Designing a minibinder against a PepSY-like protein from Methylothermaceae

Target, a putative beta-lactamase-inhibitor-like PepSY-like domain-containing protein: MNGKWLITAALLGGFGLNLQAEEISLEQVPEAVRQAFQKAHPNARDVEVEYEADEYDEPLYEFEFRRNSHKEEALYHTDGSFFGYERKLSPGLLPPAVKAQVRQRFPDGKIEEAEVVVNAQGEPLAYEVEVETPAGEWELYFNADGSFINQRRG

Starting binder: DADVRRFLIELEEYIEELLEDDDDDEEPDEIDIKFFVREISEVNEEIYEILREQENWTFESLLEAIKALLQ

Predicted structure:
């Protein structure tokens, strides 16, 4: 057993299994995406990358890294073009339409965390809301205008 | 407007919490400031015109501006 296969075999234990959110090695990231990230963040440390299959109804690569002491998250399209930065957001600052949809879908739920995806100019592109319910945790995804995109278990 | 005032109060409290938190991992940056200024401009164009007078925002100067708008 070599070190590469033992983790890869566990991750591929179900043939045809493709996880919606899966931590991957930088070697598995397309060259265009890797080059775009390295060009934008040449001093990044502690880099982790995940493949996000459909959270925002499109496949994205999510980089989590440190720039100096700051933790950052950047999202890229599969062709290497930049999607946005994921930033922490107080639940109180979520759009009213988003809060209303969370209450409608999970009347017994509590918003635990919120994030906004912004471009380099600070324009909101999307929202992610983490909701705790008696049955477990959920992640909800919304467009900038507050319309619902998707949900998944957290 | 009561909705505008409520939004500004929420933002003021959030920024104050960020400035009091000594956790460097969660310290916001220039992009967060741009987001907040943009959100305020969506609430009221007159407020946006006031905020545009300053070219180099910090969280401290933004907080001071929000406090002035709430008086």
């Amino acid at each position: 057993m070599n070190g590469k296969w033992l983790i890869t075999a566990a991750l591929l234990g179900g043939f045809g299994l493709n996880l919606q959110a899966e931590e991957i090695s930088l070697e598995q990231v397309p060259e265009a995406v890797r080059q775009a990230f390295q060009k934008a963040h040449p001093n990044a440390r502690d880099v982790e990358v995940e493949y996000e299959a459909d959270e925002y109804d499109e496949p994205l690569y999510e980089f989590e890294f440190r720039r100096n002491s700051h933790k950052e998250e950047a999202l890229y399209h599969t062709d290497g073009s930049f999607f946005g930065y994921e930033r922490k957001l107080s639940p109180g600052l979520l759009p009213p339409a988003v809060k209303a949809q969370v209450r409608q879908r999970f009347p017994d739920g509590k918003i635990e965390e919120a994030e906004v995806v912004v471009n380099a100019q600070g324009e909101p592109l999307a929202y992610e809301v983490e909701v705790e319910t008696p049955a477990g945790e959920w992640e909800l995804y919304f467009n900038a205008d507050g319309s619902f995109i998707n949900q998944r278990r957290g | 407007d009561a909705d505008v005032r409520r939004f500004l109060i929420e933002l003021e409290e959030y920024i104050e919490e960020l400035l009091e938190d000594d956790d460097d991992d969660e310290e916001p940056d220039e992009i967060d400031i741009k987001f907040f200024v943009r959100e305020i401009s969506e609430v009221n164009e007159e407020i946006y015109e006031i905020l545009r007078e300053q070219e180099n925002w910090t969280f401290e100067s933004l907080l001071e501006a929000i406090k002035a708008l709430l008086q």

All structures and outcomes here are computed predictions, not measurements of binding.

1. Problem: The parent, meaning the best design so far, receives Phe7→Leu + Glu27→Asp. In the binder, Phe7 in helix 1 packs against target Leu93, and loop residue Glu27 meets target His70 through packing and a backbone hydrogen bond. Is the variant predicted to bind worse? Solution: Yes, far worse, with no reliable pose. Leucine may cover Leu93 less well than a ring, but the two substitutions cannot be separated.

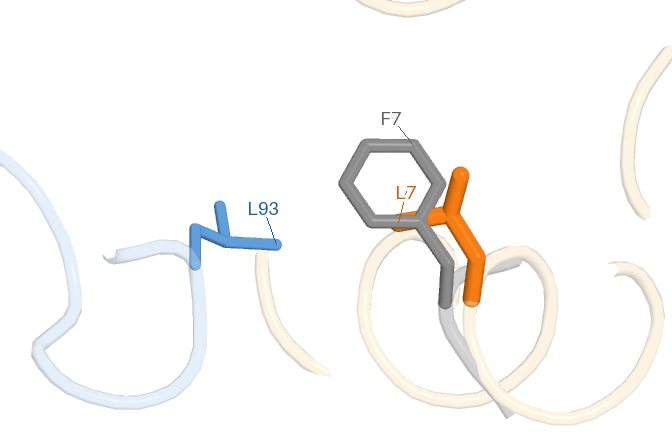
Phe7→Leu near target Leu93, overlaid on the parent's pose, with the old side chain gray, the new one orange and target residues blue. Dashes in these pictures mark polar contacts in a single prediction; the description keeps to bonds found in a majority of the models.

2. Problem: Arg38 in helix 2 lies against target Gly122 and forms a salt bridge with target Glu123. What is the expected impact of Arg38→His? Solution: Positive, and this becomes the parent. His38 gives up the salt bridge and packs on target Glu123 and Pro124, while binder Asp25 gains a backbone hydrogen bond to target Ser69. A compact ring may suit this target loop better than a long, flexible charge.

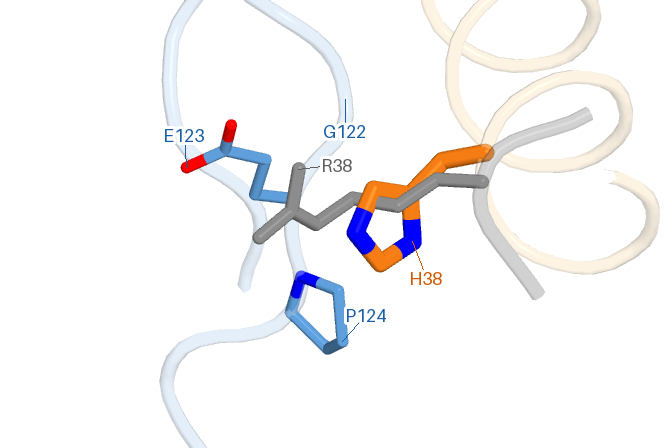
Arg38→His beside target Gly122, Glu123 and Pro124.

3. Problem: Glu10 in helix 1 touches target Gly92, and His38 rests on target Glu123 and Pro124. Is predicted binding up, down or flat after Glu10→Phe + His38→Arg? Solution: Sharply down, with no dependable placement. Restoring arginine undoes the previous gain, and phenylalanine may also crowd the target helix.

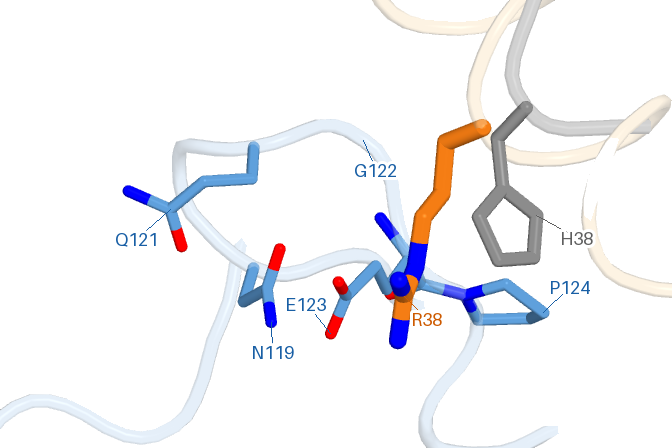
His38→Arg near target Gly122, Glu123 and Pro124, overlaid on the parent's pose.

4. Problem: Phe35 in helix 2 sits among target Leu89, Val116, Val118, Gly122 and Pro124. Is Phe35→Met predicted to bind worse than the parent? Solution: Yes, far worse, and the pose becomes uncertain. Methionine is also hydrophobic, so this patch probably needs the breadth and rigidity of a ring.

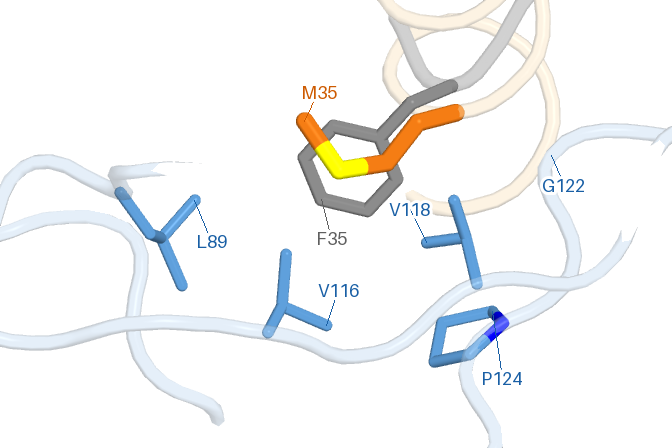
Phe35→Met among target Leu89, Val116, Val118 and Pro124.

5. Problem: Loop residue Pro28 grazes target His70, Phe35 fills the hydrophobic patch, and binder Ser41 and Glu64 make no lasting contact. How should Pro28→Met + Phe35→Met + Ser41→Lys + Glu64→Asp affect modelled binding? Solution: Negatively, most likely, and no convincing pose emerges. Losing the Phe35 ring could suffice to explain it.

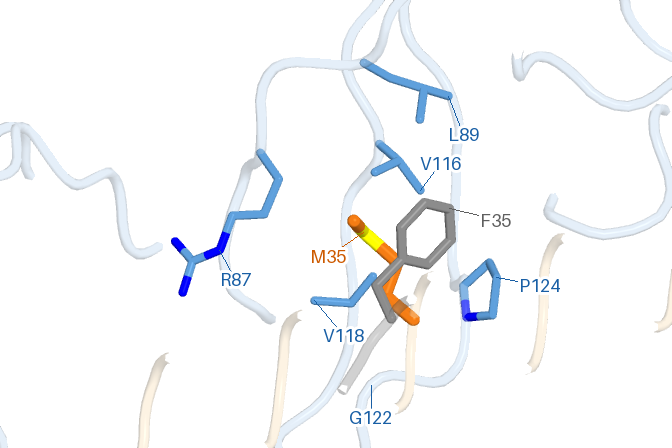
Phe35→Met with target Arg87, Leu89, Val116 and Val118.

6. Problem: Loop residue Asp25 has a backbone hydrogen bond to target Ser69, and Phe35 covers the patch around target Val118. Up, down or flat: predicted binding after Asp25→Ser + Phe35→Met? Solution: Far down, with the binder's position unresolved. Phe35→Met does this alone, so we learn little about serine.

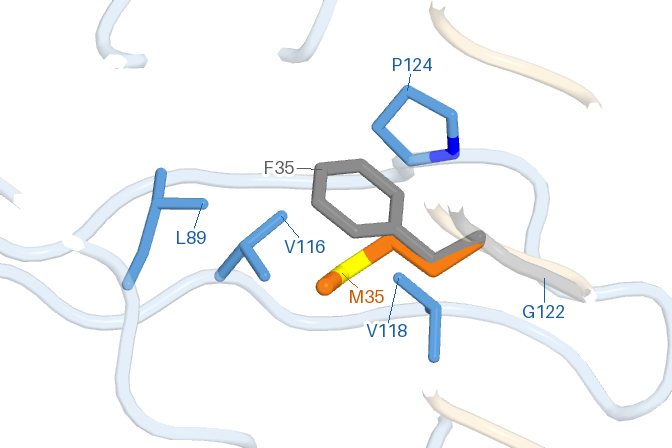
Phe35→Met facing target Leu89, Val118 and Pro124.

7. Problem: Loop residue Asp23 has no steady partner, while Ile31 in helix 2 packs on target Tyr85 and Arg87. Is Asp23→Asn + Ile31→Phe expected to bind worse? Solution: Yes, much worse, without a trustworthy pose. Phenylalanine may be too bulky against these strand residues, although Asp23→Asn could contribute.

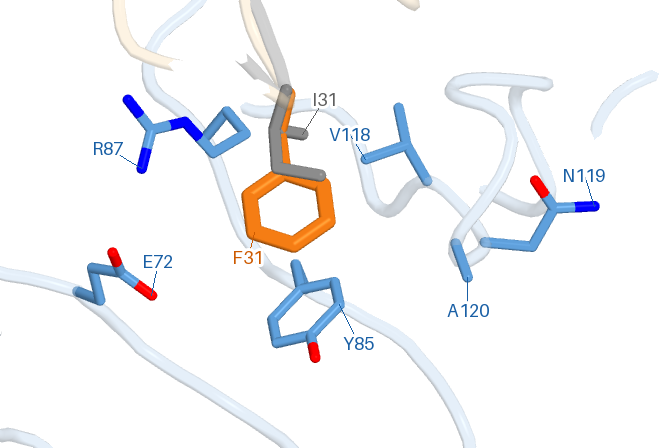
Ile31→Phe near target Tyr85, Arg87 and Val118.

8. Problem: Neither Asp3 in helix 1 nor Asp24 in the loop holds a target contact. What impact is predicted for Asp3→Glu + Asp24→Asn? Solution: A positive one, and both carry forward. The longer Glu3 just reaches target Pro96, and Asn24 remains unengaged. Removing a charge from the acidic loop might help, but the contacts explain little.

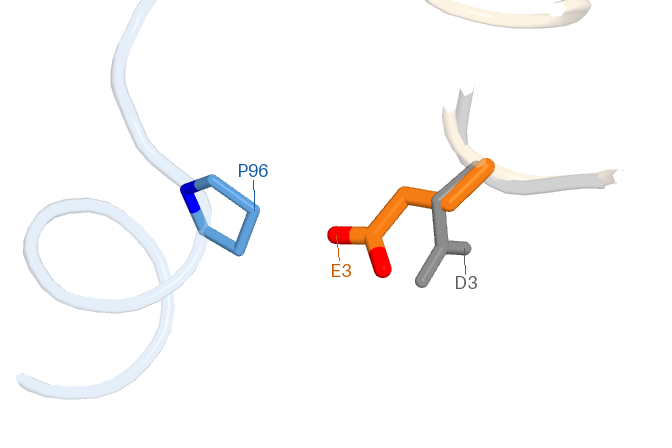
Asp3→Glu near target Pro96.

9. Problem: Leu62 in helix 4 makes no steady contact with the target. Does computed binding go up, down or stay flat after Leu62→Phe? Solution: Down. Phe62 makes none either, yet binder Glu27 loses its backbone hydrogen bond to target His70. The larger side chain may disturb the binder's own packing.

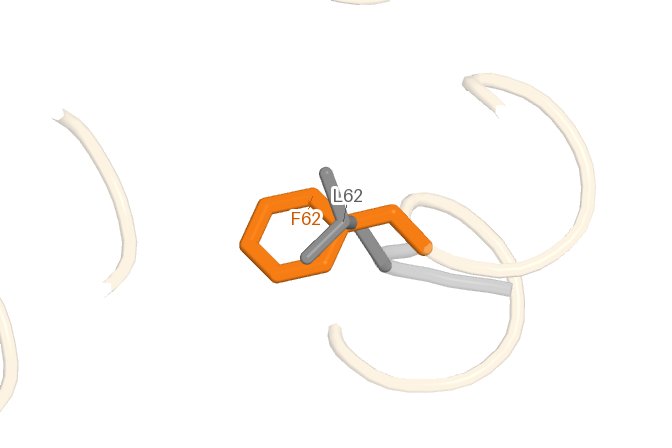
Leu62→Phe, with no target residue close enough to draw.

10. Problem: Asp23 has no regular partner, while Lys34 in helix 2 hydrogen-bonds to the backbone of target Ala120 and packs on Gln121. Is Asp23→Pro + Lys34→Asn predicted to be worse? Solution: Yes, by a wide margin, with no credible pose. Asparagine may fall short of the target loop, or proline may distort the binder's.

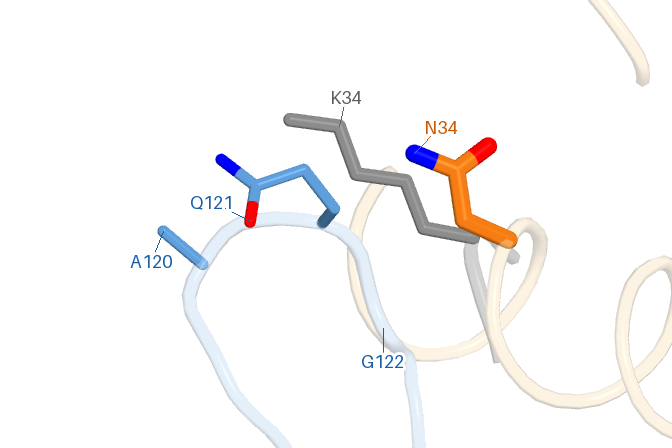
Lys34→Asn beside target Ala120, Gln121 and Gly122.

11. Problem: In helix 2, Glu30 has no stable contact and Glu39 brushes target Pro124. How would you describe the predicted impact of Glu30→Pro + Glu39→Leu? Solution: Negative. The binder shifts, Leu39 grazes target Tyr127, and Ile31 picks up target Ala120. Binder Tyr14, Glu27 and Lys34 lose their hydrogen bonds to target Lys88, His70 and Ala120, respectively, which the new packing apparently cannot offset.

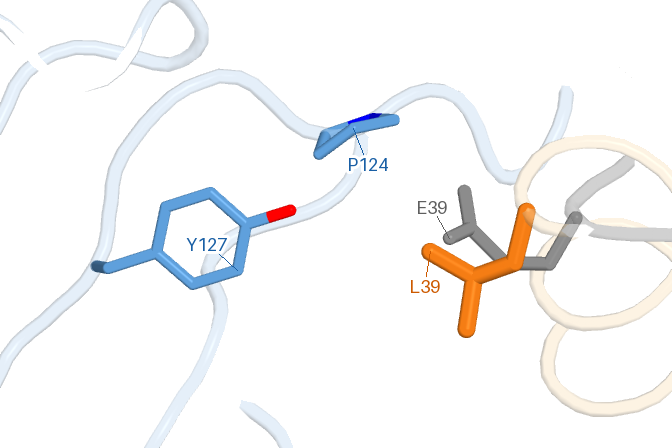
Glu30's companion substitution, Glu39→Leu, near target Pro124 and Tyr127.

12. Problem: Lys34 contacts target Ala120 and Gln121, and Phe35 occupies the adjoining hydrophobic patch. Up, down or flat: expected binding after Lys34→Asn + Phe35→Met? Solution: Steeply down, with no reliable pose. The missing ring again obscures whatever its companion substitution does.

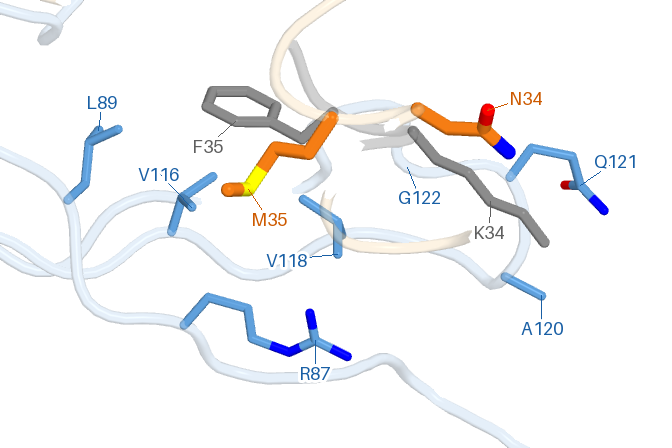
Lys34→Asn + Phe35→Met near target Leu89, Val118, Ala120 and Gln121.

13. Problem: Glu39 only skims target Pro124. Is Glu39→Leu alone predicted to bind worse than the parent? Solution: Yes. Leu39 lightly touches target Leu93 and Tyr127, and binder Glu26 gains a hydrogen bond to target His70. However, Tyr14 and Glu27 lose their hydrogen bonds, and Ile31 leaves target Arg87. Leucine seems to unsettle the interface while adding little packing.

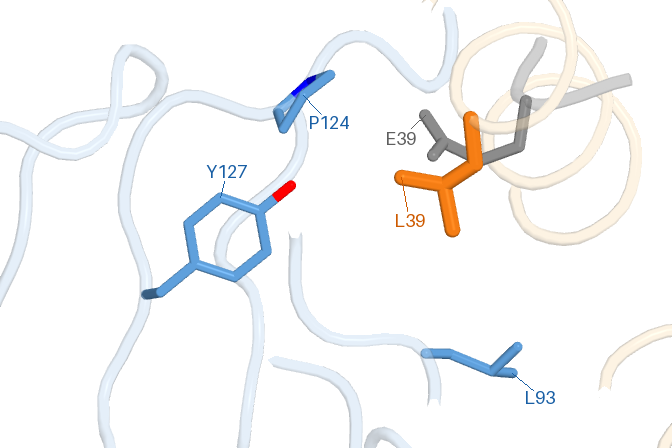
Glu39→Leu near target Leu93, Pro124 and Tyr127.

14. Problem: Tyr14 in helix 1 hydrogen-bonds to the backbone of target Lys88 and packs on Leu89, Ser90 and Leu93. Loop residue Glu26 grazes target Ser69 and His70. What is the modelled impact of Tyr14→Val + Glu26→Leu? Solution: Negative. Val14 keeps only Leu93 and Leu26 has no steady partner, though Ile31 gains target Ala120. Valine's shorter reach is a plausible cause, but it is not isolated.

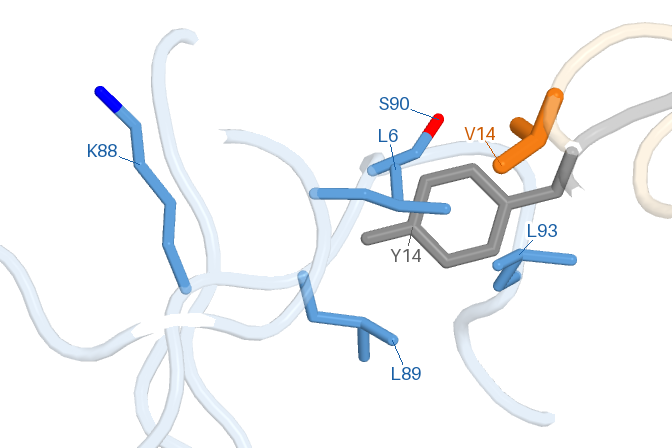
Tyr14→Val beside target Lys88, Leu89, Ser90 and Leu93.

15. Problem: Glu10 now packs on target Gly92 and Leu93. Is predicted binding up, down or flat after Glu10→Met? Solution: Down. Met10 retains only Gly92, and Ile31 gains target Ala120. These small changes do not clearly explain the decline.

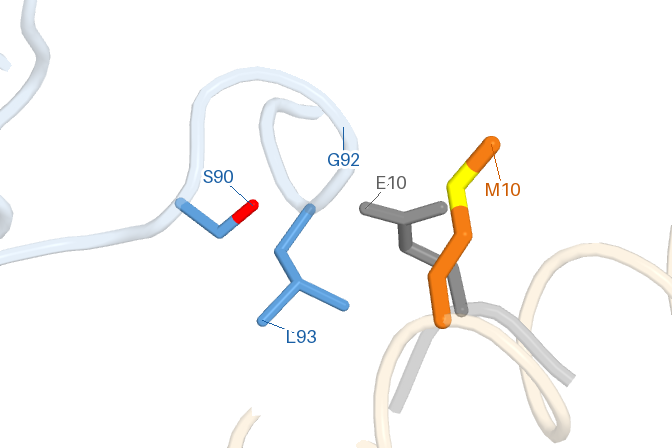
Glu10→Met near target Ser90, Gly92 and Leu93.

16. Problem: Glu3 brushes target Pro96, Glu10 meets target Gly92 and Leu93, Glu26 skims target Ser69 and His70, and Glu27 has a backbone hydrogen bond to His70. Is Glu3→Asp + Glu10→Ala + Glu26→Arg + Glu27→Asp expected to bind worse? Solution: No, better, and all carry forward. Asp3 loses its contact, Ala10 keeps Gly92, and Asp27 packs on His70. Arg26 lies against target Arg87 despite their like charges, and Asp25 gains a backbone-to-backbone hydrogen bond with target Lys71. A better-seated loop may be responsible, but no single substitution can take the credit.

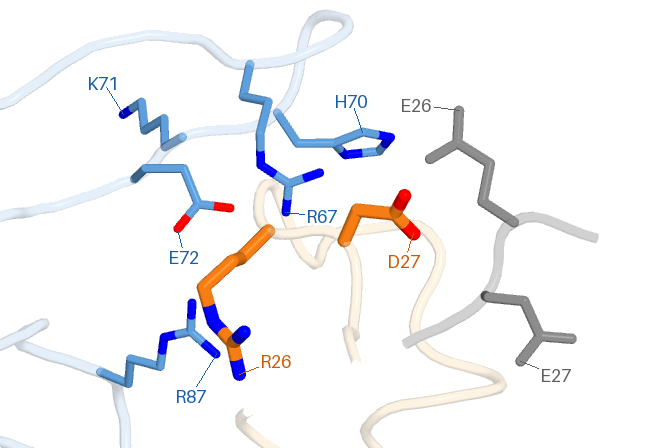
Glu26→Arg + Glu27→Asp near target His70, Lys71 and Arg87, with the old binder overlaid on the new pose.

17. Problem: Pro28 now has no persistent target contact. What impact on binding is predicted for Pro28→Met? Solution: A negative one. Met28 finds no partner, and Asp25 loses its backbone bond with target Lys71. Proline's rigidity probably helps hold the loop in shape.

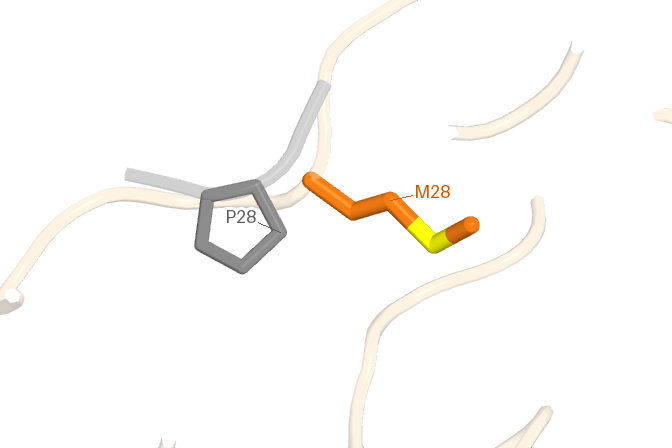
Pro28→Met, with no target residue within drawing range.

18. Problem: Val43 in helix 2 and Trp57 in a loop both lack steady target contacts. Up, down or flat: computed binding after Val43→Met + Trp57→Tyr? Solution: Up, giving a new parent. Met43 and Asp3 pack on target Pro96, while Tyr57 stays unengaged. Phe35 adds target Tyr127, and Asp25 forms a salt bridge with target Arg66, although Tyr14 loses target Lys88, Leu89 and Ser90. Methionine's reach may extend the hydrophobic interface, but an indirect effect of Tyr57 remains possible.

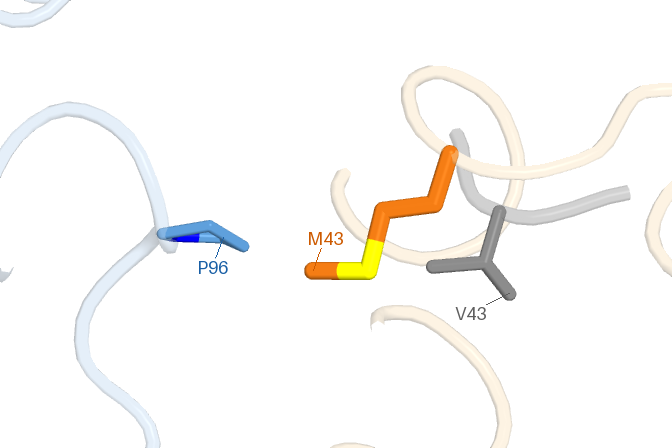
Val43→Met near target Pro96.

19. Problem: Arg26 now forms salt bridges with target Glu64 and Glu73, Phe35 fills its patch, Met43 rests on target Pro96, and Ala68 in helix 4 has no steady contact. Is Arg26→Glu + Phe35→Met + Met43→Gln + Ala68→Lys predicted to be worse? Solution: Yes, far worse, with no dependable pose. Besides the missing ring, Glu26 would be expected to repel the target glutamates, and Gln43 is a more polar partner for proline.

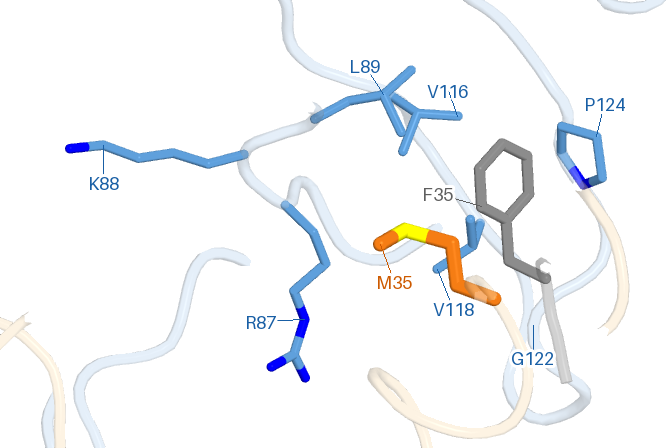
Phe35→Met among target Leu89, Val116, Val118 and Pro124.

Design 18 is the best overall, predicted to bind far better than the starting binder, with a confidently modelled interface.

Final binder: DADVRRFLIALEEYIEELLEDDDNDRDPDEIDIKFFVHEISEMNEEIYEILREQENYTFESLLEAIKALLQ

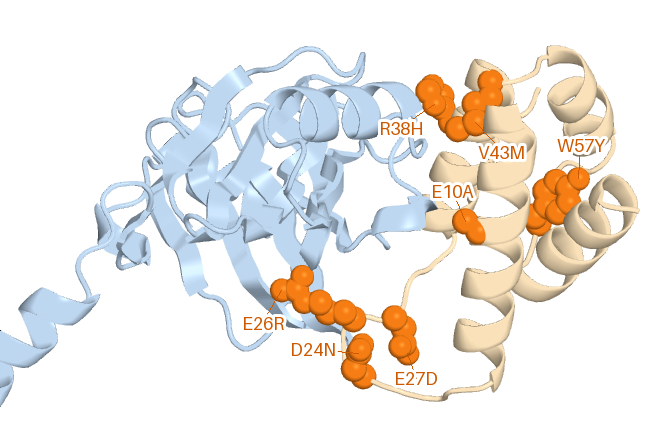
The final complex, with the target pale blue, the binder pale orange and side chains that differ from the start as orange spheres.

The predictions favor an aromatic ring at binder position 35, covering the target's hydrophobic patch around Leu89, Val116, Val118 and Pro124. Histidine is preferred to arginine at nearby position 38. Binder Phe7, Leu11, Tyr14 and Phe36 supply nonpolar surface for target Leu93, Met43 reaches target Pro96, Ile31 fits against target Tyr85 and Arg87, and Lys34 lies along target Gln121.

Around that packing, the favored design matches charges. Binder Asp25 pairs with target Arg66, Asp29 with target Arg67 and Arg87, Asp32 with Arg87, and Arg26 with target Glu64 and Glu73. Binder Asp27 hydrogen-bonds to target His70, and Pro28 appears to brace the loop.

Single substitutions argue against methionine at binder positions 10, 28 and 35, leucine at 39 and phenylalanine at 62. Smaller side chains at 7, 14 and 34, or a bulkier one at 31, also look unpromising, though they appear only in combinations.